Target: DUF4926 domain-containing protein from Eubacteriales: MLKLFDTVTLKNDDPETGVKAGTEGTIVDVLGNGKAFTVEFFDEDGNTIEASLYTEYTPAQLQKVETALTLT

Starting nanobody, numbered sequentially rather than by an antibody scheme: QVQLQESGGGSVQAGGSLTLSCAASGYTISTGNIGWFRQAPGKENEGVAAIFRSGDYITYADSVKGRFTISRDNAKDTVYLRMNSLKPEDTAIYYCASTFVRAGAHPGWNYWGQGTQVTVSS

This is the structural model for those sequences.
Amino acid sequence: MLKLFDTVTLKNDDPETGVKAGTEGTIVDVLGNGKAFTVEFFDEDGNTIEASLYTEYTPAQLQKVETALTLT
Amino acid sequence: QVQLQESGGGSVQAGGSLTLSCAASGYTISTGNIGWFRQAPGKENEGVAAIFRSGDYITYADSVKGRFTISRDNAKDTVYLRMNSLKPEDTAIYYCASTFVRAGAHPGWNYWGQGTQVTVSS
């Protein structure tokens, strides 16, 4: 289940924002009790792809990134 | 080397206030996102608040909206979490983290502080 501040990748290219499949981002807002999300995606230079902050993404469009163990 | 250092934790009674600080070194805080996470005993780590590198986009978890305020002082490379109207449920270790991204590196919460304890007694 995706939650606020999870790291995700985009599954398919989003032509509206120019974000390509496989781009990593961070969930920055949870909408409709998890029906949609705002995600901040980063380009190859590490800059925010600002259009992504104004686009809603569904859980079906996103893949949660499970990186190395988190020791929090 | 990037390091984040939390401070300002402690014990307060319910209804009280605390302000946490997250000081960054080896990193210009305005170049990345800074967020606060918390972990209570026996619970998963959860996001609390974040301020994005533009400074104009701020997000709060629903459980803290209206009670917590995040702010940033770029001159001091420090982010603050002002916590008001504290409840026993806010008891946790609070961590600051950063999504600072270098060219060619994967984005994500790659930099973490060591945590500061906040305890709220009823």
């Amino acid at each position: 289940m995706l939650k606020l501040f999870d790291t995700v990748t985009l599954k398919n290219d989003d032509p509206e924002t120019g974000v390509k499949a496989g781009t990593e981002g961070t969930i920055v807002d949870v909408l409709g009790n998890g029906k949609a999300f705002t995600v901040e995606f980063f380009d190859e230079d590490g800059n925010t792809i600002e259009a992504s902050l104004y686009t809603e993404y569904t859980p079906a469009q996103l893949q949660k990134v499970e990186t190395a163990l988190t020791l929090t | 080397q990037v390091q984040l250092q939390e401070s300002g934790g402690g014990s307060v009674q319910a209804g009280g206030s605390l302000t946490l600080s997250c000081a960054a070194s080896g990193y210009t805080i305005s170049t990345g996102n800074i967020g606060w996470f918390r972990q209570a005993p026996g619970k998963e780590n959860e996001g609390v608040a974040a301020i994005f590198r533009s400074g104009d986009y701020i997000t709060y978890a629903d459980s803290v909206k209206g009670r917590f305020t995040i702010s940033r002082d770029n001159a001091k490379d420090t982010v603050y979490l002002r916590m008001n109207s504290l409840k026993p449920e806010d008891t946790a270790i609070y961590y600051c983290a950063s999504t600072f991204v270098r060219a060619g590196a994967h984005p994500g919460w790659n930099y973490w502080g060591q945590g500061t304890q906040v305890t709220v007694s009823s």

All structures and binding outcomes here are predictions, and none has been tested by experiment.

## Round 1

The binder's edits are phenylalanine 52 to tyrosine and threonine 59 to tryptophan in CDR2, and tryptophan 109 to valine in CDR3. The starting design, the first baseline, has no reliable placement on the target, so the old contacts are unknown. Predicted binding is weaker, and the edits are dropped. The variant's placement is also uncertain, leaving no structural explanation.

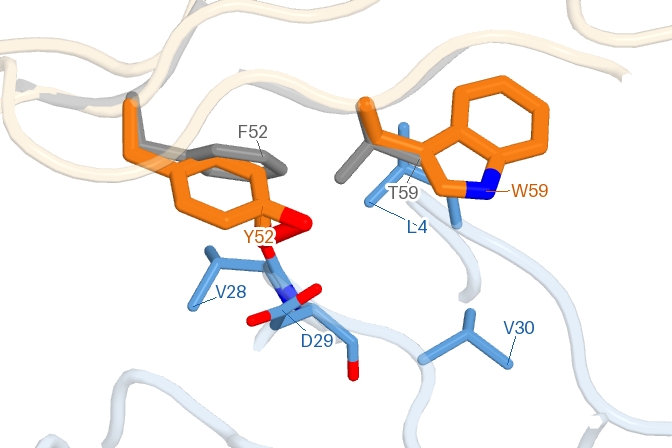
Tyr52 and Trp59 near target Leu4, Val28 and Asp29, with the old binder overlaid on the new pose; old side chains are gray, new ones orange and target residues blue. In every panel, a dashed line is a polar contact in that particular model; only those that persist from model to model count as bonds in the text.

## Round 2

Tyrosine 57 to isoleucine in CDR2 accompanies proline 107 to glycine in CDR3, again with no known contacts. The pair is predicted to be neutral. The pose remains unresolved, and the baseline stands.

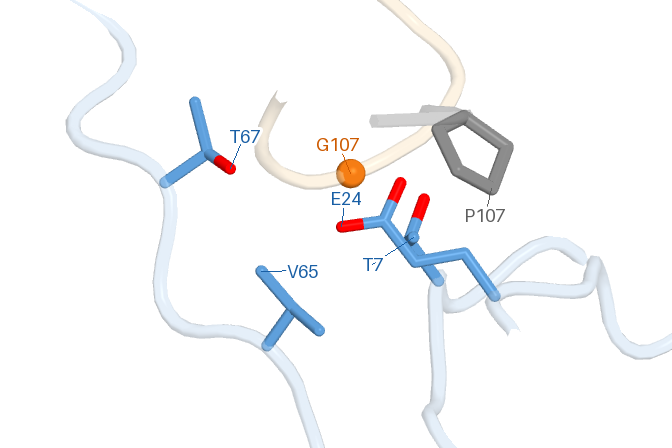
Proline 107 to glycine near target Thr7, Glu24 and Thr67, with the old binder overlaid.

## Round 3

This round combines asparagine 33 to aspartate in CDR1 with phenylalanine 52 to leucine. Neither old residue has assignable contacts. Predicted binding is much stronger, and this becomes the baseline.

A credible pose emerges, with Leu52 resting against target Val28, Glu40 and Leu53. Asp33 lies near target Glu40, where like charges should repel. Leucine's nonpolar fit is thus the likelier cause, though the edits are not separated.

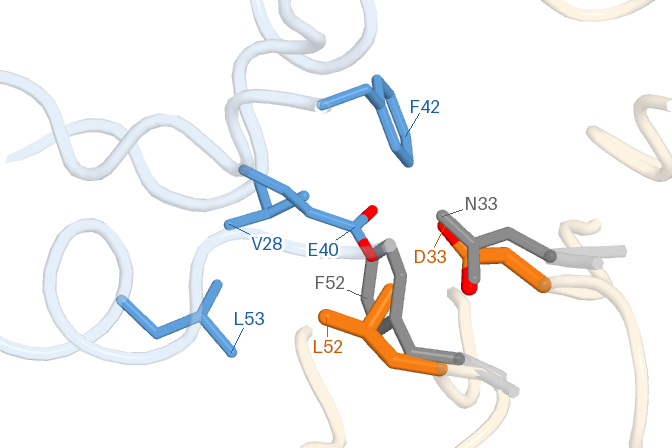
Leu52 and Asp33 with target Val28, Glu40, Phe42 and Leu53.

## Round 4

CDR3 receives valine 101 to leucine and glycine 108 to valine. Val101 lies against target Gly46, and Gly108 only grazes target Thr7. The pair is computed to be favorable and joins the baseline.

Leu101 reaches target Phe42, while Val108 covers Thr7, Glu24, Thr26 and Phe42. Binder Thr99 also meets Phe42, and Trp109 hydrogen-bonds to Thr26. Burying the aromatic ring plausibly outweighs losing Pro107's packing and the salt bridge from Arg53 to target Glu40.

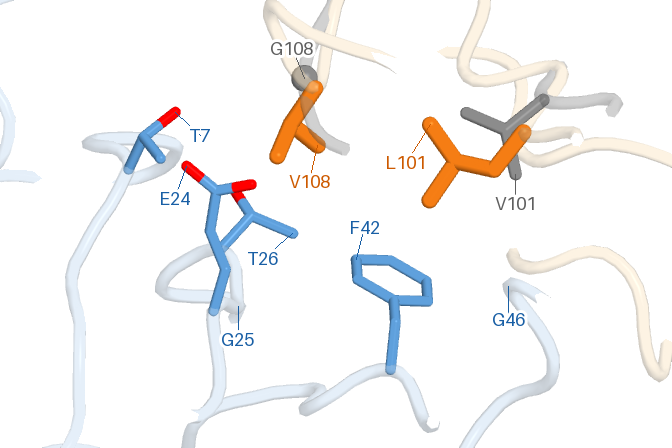
Val108 and Leu101 with target Thr7, Glu24, Thr26 and Phe42.

## Round 5

Tyrosine 57 to isoleucine is paired with alanine 103 to leucine in CDR3. Tyr57 spans target Val28 and Leu53; Ala103 brushes target Glu44 and Asp45. The variant ranks worse and is set aside. Ile57 holds only Leu53, and Leu103 finds no lasting partner. Binder Leu52 also loses target Leu53, suggesting looser hydrophobic packing.

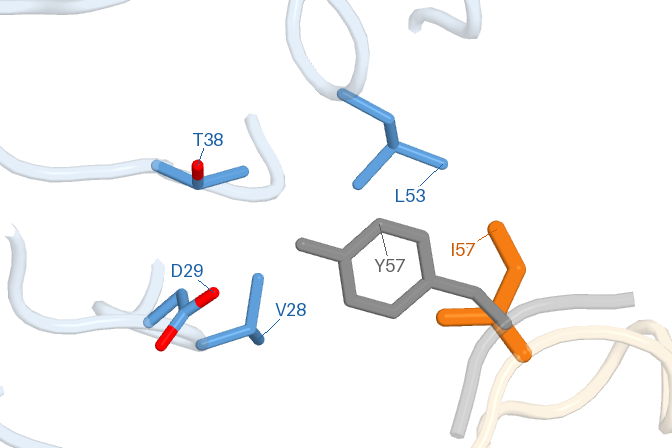
Tyrosine 57 to isoleucine beside target Val28 and Leu53.

## Round 6

Both edits fall in CDR2: arginine 53 to histidine and tyrosine 57 to leucine. Arg53 hydrogen-bonds to the backbone of target Gly46, while Tyr57 covers Val28 and Leu53. They are predicted to be deleterious and are not kept. His53 bonds to target Thr48 instead, and Leu57 misses Val28, probably lacking the aromatic ring's reach.

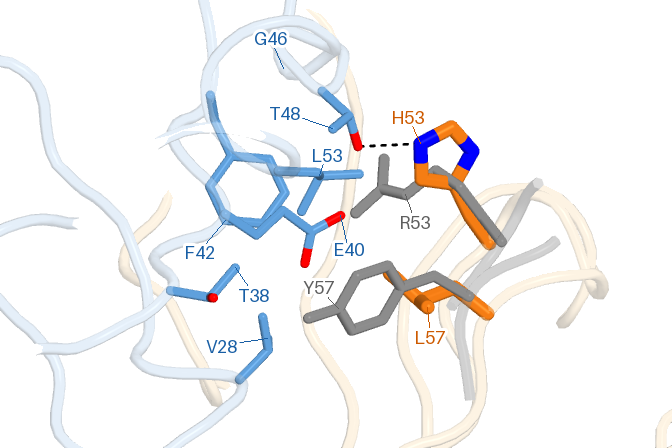
His53 and Leu57 with target Val28, Gly46, Thr48 and Leu53.

## Round 7

Arginine 53 to leucine comes with valine 108 to asparagine, altering the residues that touch target Gly46 and the patch around Phe42, respectively. Predicted binding is weaker, so the baseline stays. The leucine cannot hydrogen-bond through its side chain and makes no persistent contact. Asn108 moves to target Thr67, perhaps because an amide suits the partly nonpolar patch poorly.

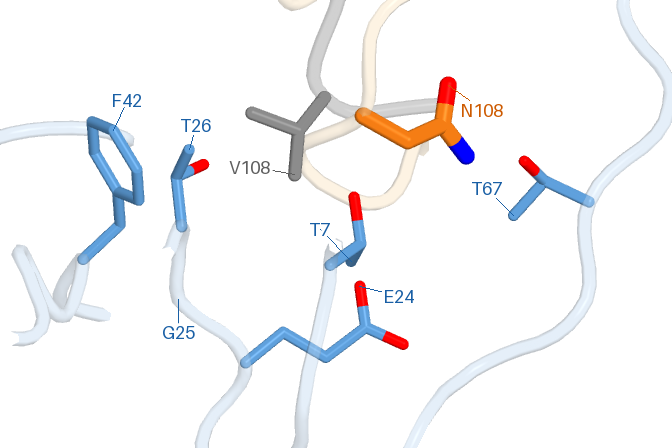
Valine 108 to asparagine among target Thr7, Thr26, Phe42 and Thr67.

## Round 8

The edits are leucine 52 to histidine and arginine 53 to lysine. Leu52 touches target Val28, Glu40 and Leu53, and Arg53 binds Gly46. The design ranks far worse and is discarded. His52 hydrogen-bonds to target Glu40 and Thr48, and Lys53 to Asn47. These bonds apparently cannot repay the lost packing on Val28 and Leu53.

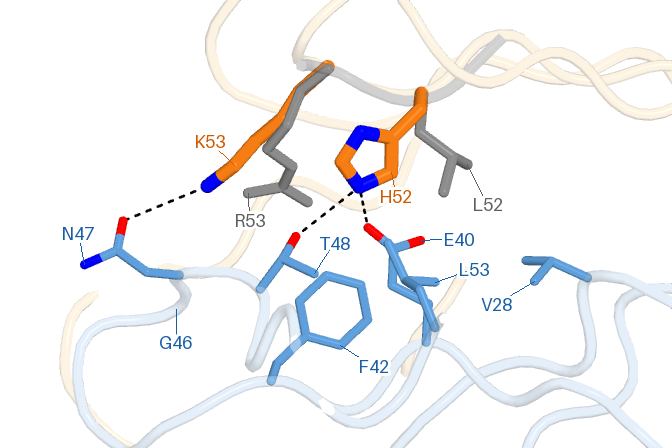
His52 and Lys53 with target Val28, Glu40, Asn47 and Thr48.

## Round 9

Tyrosine 57 to asparagine replaces the ring on target Val28 and Leu53, and alanine 103 to arginine replaces the methyl group near Glu44 and Asp45. The combination is computed to be unfavorable and is dropped. Arg103 forms a salt bridge with target Asp45, and Arg53 with Glu40. However, Asn57 scarcely reaches Leu53 and Val108 loses target Glu24 and Thr26, so packing seems to matter more than added charge pairs.

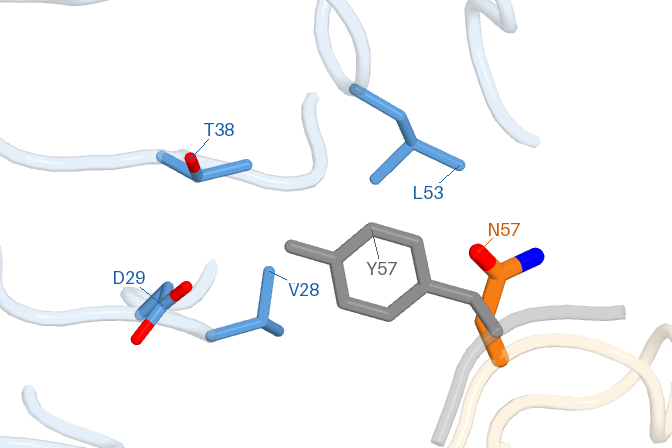
Tyrosine 57 to asparagine beside target Val28 and Leu53.

## Round 10

This round tests alanine 50 to serine and threonine 59 to arginine in CDR2, plus leucine 101 to glycine. Ala50 and Thr59 touch target Phe5, Thr59 also contacts Val28 and hydrogen-bonds to its backbone, and Leu101 covers Phe42. Predicted binding is much weaker; the baseline holds.

Ser50 keeps Phe5. Arg59 gains a salt bridge with target Asp29 but loses Phe5 and the backbone bond, while Gly101 leaves Phe42. Any of these losses could contribute.

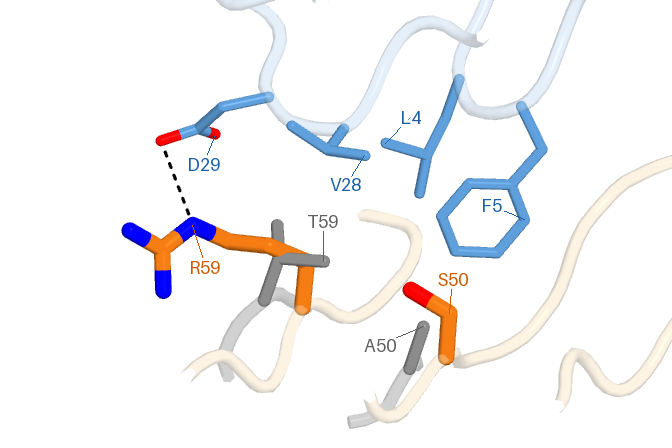
Arg59 and Ser50 with target Phe5, Val28 and Asp29.

## Round 11

Aspartate 33 to glutamate lengthens the acid facing target Glu40, and alanine 103 to phenylalanine enlarges the residue by Glu44 and Asp45. The pair is predicted to be strongly deleterious and is left behind. Glu33 retains the repulsion, and Phe103 finds no stable contact. Packing is also lost at binder Leu52, Thr99 and Val108, which may explain the size of the drop.

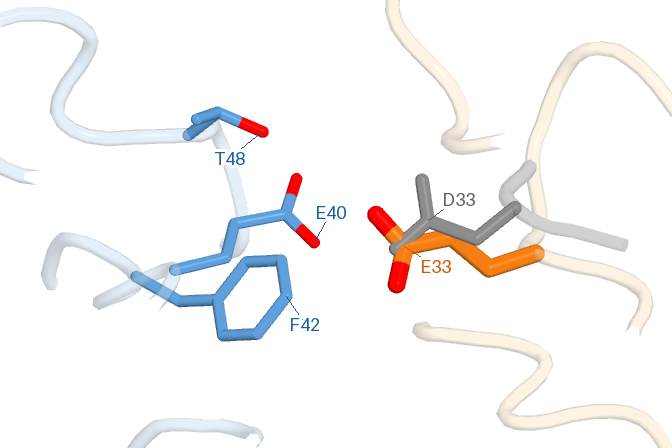
Aspartate 33 to glutamate near target Glu40, Phe42 and Thr48.

## Round 12

Aspartate 33 to asparagine removes the charge beside target Glu40. It comes with histidine 106 to threonine, at a CDR3 residue hydrogen-bonded to target Glu24. Predicted binding is about the same, and the baseline is unchanged.

Asn33 hydrogen-bonds to Glu40, Thr106 both bonds to and packs against Glu24, and Pro107 gains a backbone bond to target Thr7. These gains may be offset by Thr99 leaving target Phe42 and Val108 leaving Glu24 and Thr26.

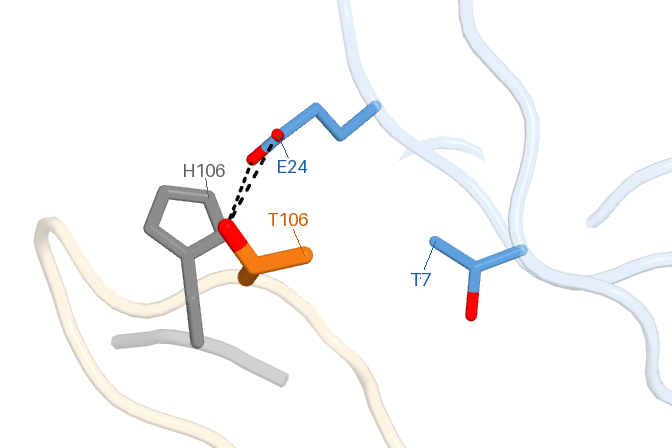
Histidine 106 to threonine with target Thr7 and Glu24.

## Round 13

The edits are serine 54 to aspartate in CDR2, and glycine 104 to aspartate and valine 108 to isoleucine in CDR3. Ser54 has no regular partner, Gly104 skims target Glu44, and Val108 sits on the Phe42 patch. The set is predicted to be neutral and is not adopted. Ile108 preserves most of valine's contacts and Asp104 makes no lasting ones. Asp54 nears the like-charged target Glu50 without evident net cost.

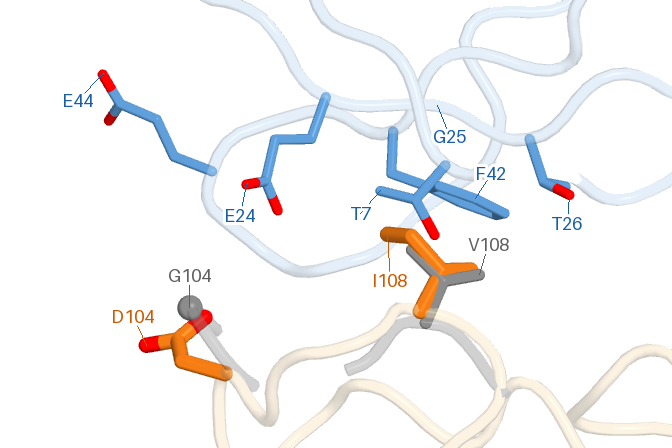
Ile108 and Asp104 with target Thr7, Thr26, Phe42 and Glu44.

## Round 14

CDR3 takes threonine 99 to methionine, alanine 103 to lysine and proline 107 to leucine. Thr99 touches target Phe42, Ala103 grazes Glu44 and Asp45, and Pro107 has no consistent contact. The variant ranks worse and is dropped. Met99 reaches target Thr26, but Lys103 and Leu107 engage little, and Val108 loses Glu24, Thr26 and Phe42. Removing the rigid proline may unsettle the loop.

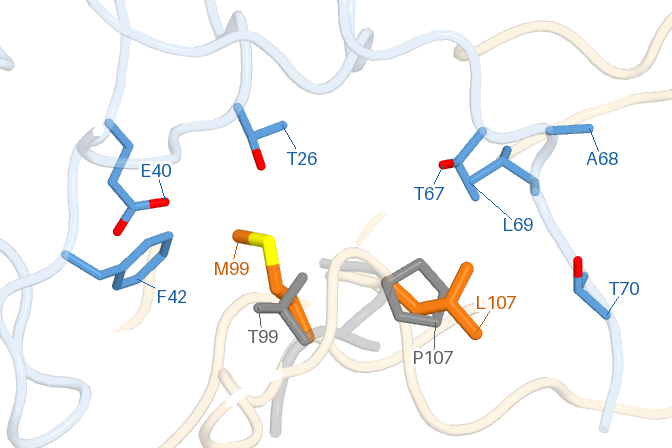
Leu107 and Met99 with target Thr26, Phe42 and Thr67.

## Round 15

Leucine 52 to arginine and valine 108 to leucine alter the residues on target Val28 and Leu53 and on the Phe42 patch, respectively. The edits are computed to be unfavorable and are not retained. The nanobody adopts a different pose, with Arg52 at target Thr67 and Leu69 and Leu108 disengaged. Disturbing both hydrophobic anchors together probably undoes the earlier fit.

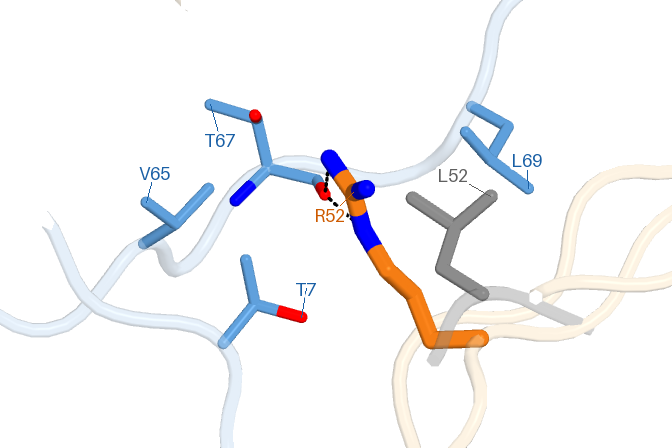
Leucine 52 to arginine near target Thr67 and Leu69, with the old binder overlaid.

## Round 16

Aspartate 33 to asparagine, threonine 99 to methionine and histidine 106 to threonine are combined. The old residues lie by target Glu40, Phe42 and Glu24, respectively. Predicted binding is stronger, and all three enter the baseline.

The round 12 gains at target Glu40, Glu24 and Thr7 return, and Met99 packs against Thr26, which Val108 vacates. Methionine is the only difference from that round, so it earns the credit in this background, plausibly because its long side chain fills the gap.

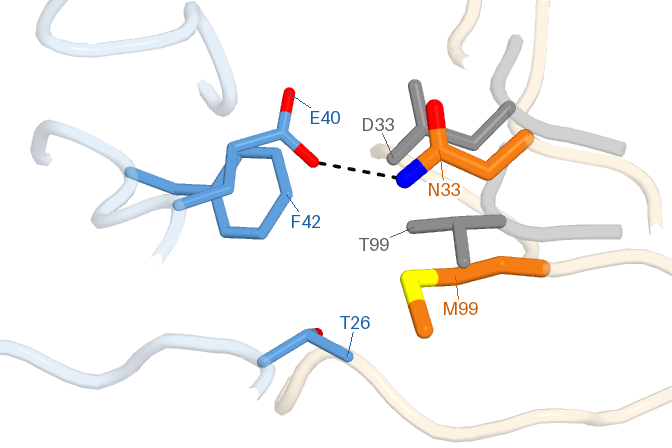
Asn33 and Met99 with target Thr26, Glu40 and Phe42.

## Round 17

Threonine 59 to glycine accompanies threonine 106 to serine. Thr59 touches target Phe5 and Val28 and bonds to the latter's backbone; Thr106 bonds to and packs against Glu24. The design ranks much worse, leaving the baseline in place. Gly59 keeps only faint contacts, Ser106 retains the bond without the packing, and Pro107's bond to target Thr7 disappears. Threonine's combination of hydroxyl and methyl groups may matter at both sites.

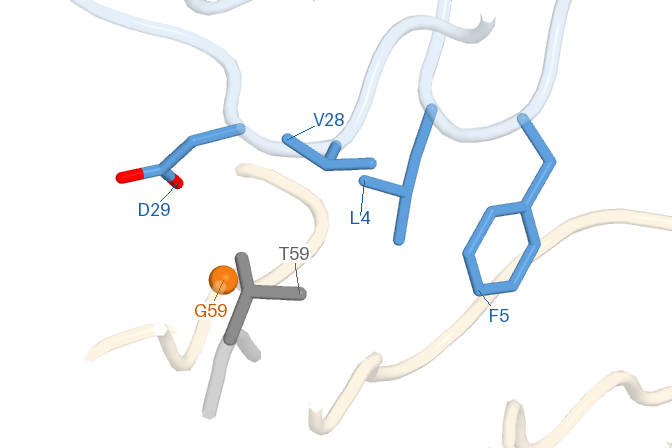
Threonine 59 to glycine beside target Phe5, Val28 and Asp29.

## Round 18

The edits are tyrosine 57 to glutamine and proline 107 to isoleucine. Tyr57 covers target Val28 and Leu53, while Pro107 now nestles against Thr7, Glu24, Gly25 and Phe42. Predicted binding is far weaker, and neither is kept. Gln57 hardly meets Leu53. Ile107 adds a backbone bond to target Glu24 but packs less widely, and Thr106 loses Glu24. Both loops seem to fit less closely.

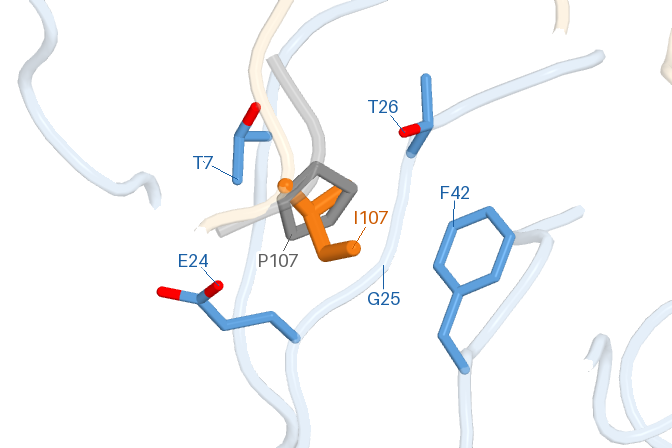
Proline 107 to isoleucine with target Thr7, Glu24, Gly25 and Phe42.

## Round 19

Leucine 52 to isoleucine is tested with alanine 103 to serine. Leu52 rests on target Val28 and Leu53, and Ala103 on Asp45. The pair is predicted to be strongly deleterious and is discarded. Ile52 trades target Leu53 for Glu40, while Ser103 adds a hydrogen bond to the Glu44 backbone. Isoleucine's branching may fit poorly, but these modest changes do not fully explain the drop.

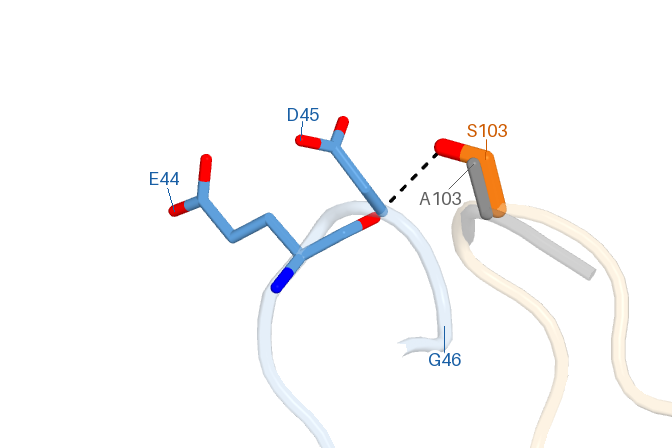
Alanine 103 to serine with target Glu44, Asp45 and Gly46.

## What the predictions favor

The best design comes from round 16 and ranks far better than the start, with a moderately confident predicted interface. It carries Leu52, Met99, Leu101, Thr106 and Val108, with Asn33 restored.

Final sequence: QVQLQESGGGSVQAGGSLTLSCAASGYTISTGNIGWFRQAPGKENEGVAAILRSGDYITYADSVKGRFTISRDNAKDTVYLRMNSLKPEDTAIYYCASMFLRAGATPVWNYWGQGTQVTVSS

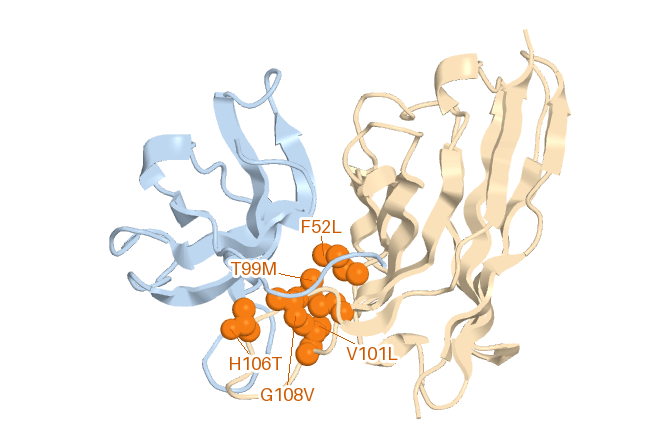
The final complex, with the target pale blue, the binder pale orange and side chains that differ from the start as orange spheres.

The predictions favor close nonpolar packing on the target's strands, though grouped edits leave most individual preferences tentative. Target Val28 and Leu53 suit leucine at binder position 52 and an aromatic tyrosine at 57. Target Phe5 is covered by binder Phe37, Ala50, Trp109 and Thr59, which also bonds to the Val28 backbone. In CDR3, hydrophobic Met99, Leu101 and Pro107 cover target Thr26, Phe42 and Thr7, while Val108 ends up against Thr67.

Neutral hydrogen-bond donors suit the target's acids: Asn33 for Glu40 and Thr106 for Glu24. Binder Arg53 reaches target Gly46 and Thr48, and alanine remains the best-supported choice at 103.

The predictions argue against polar residues at 52, smaller side chains at 57, glycine at 59 or 101, bulk at 103, and trading packing for extra salt bridges or hydrogen bonds.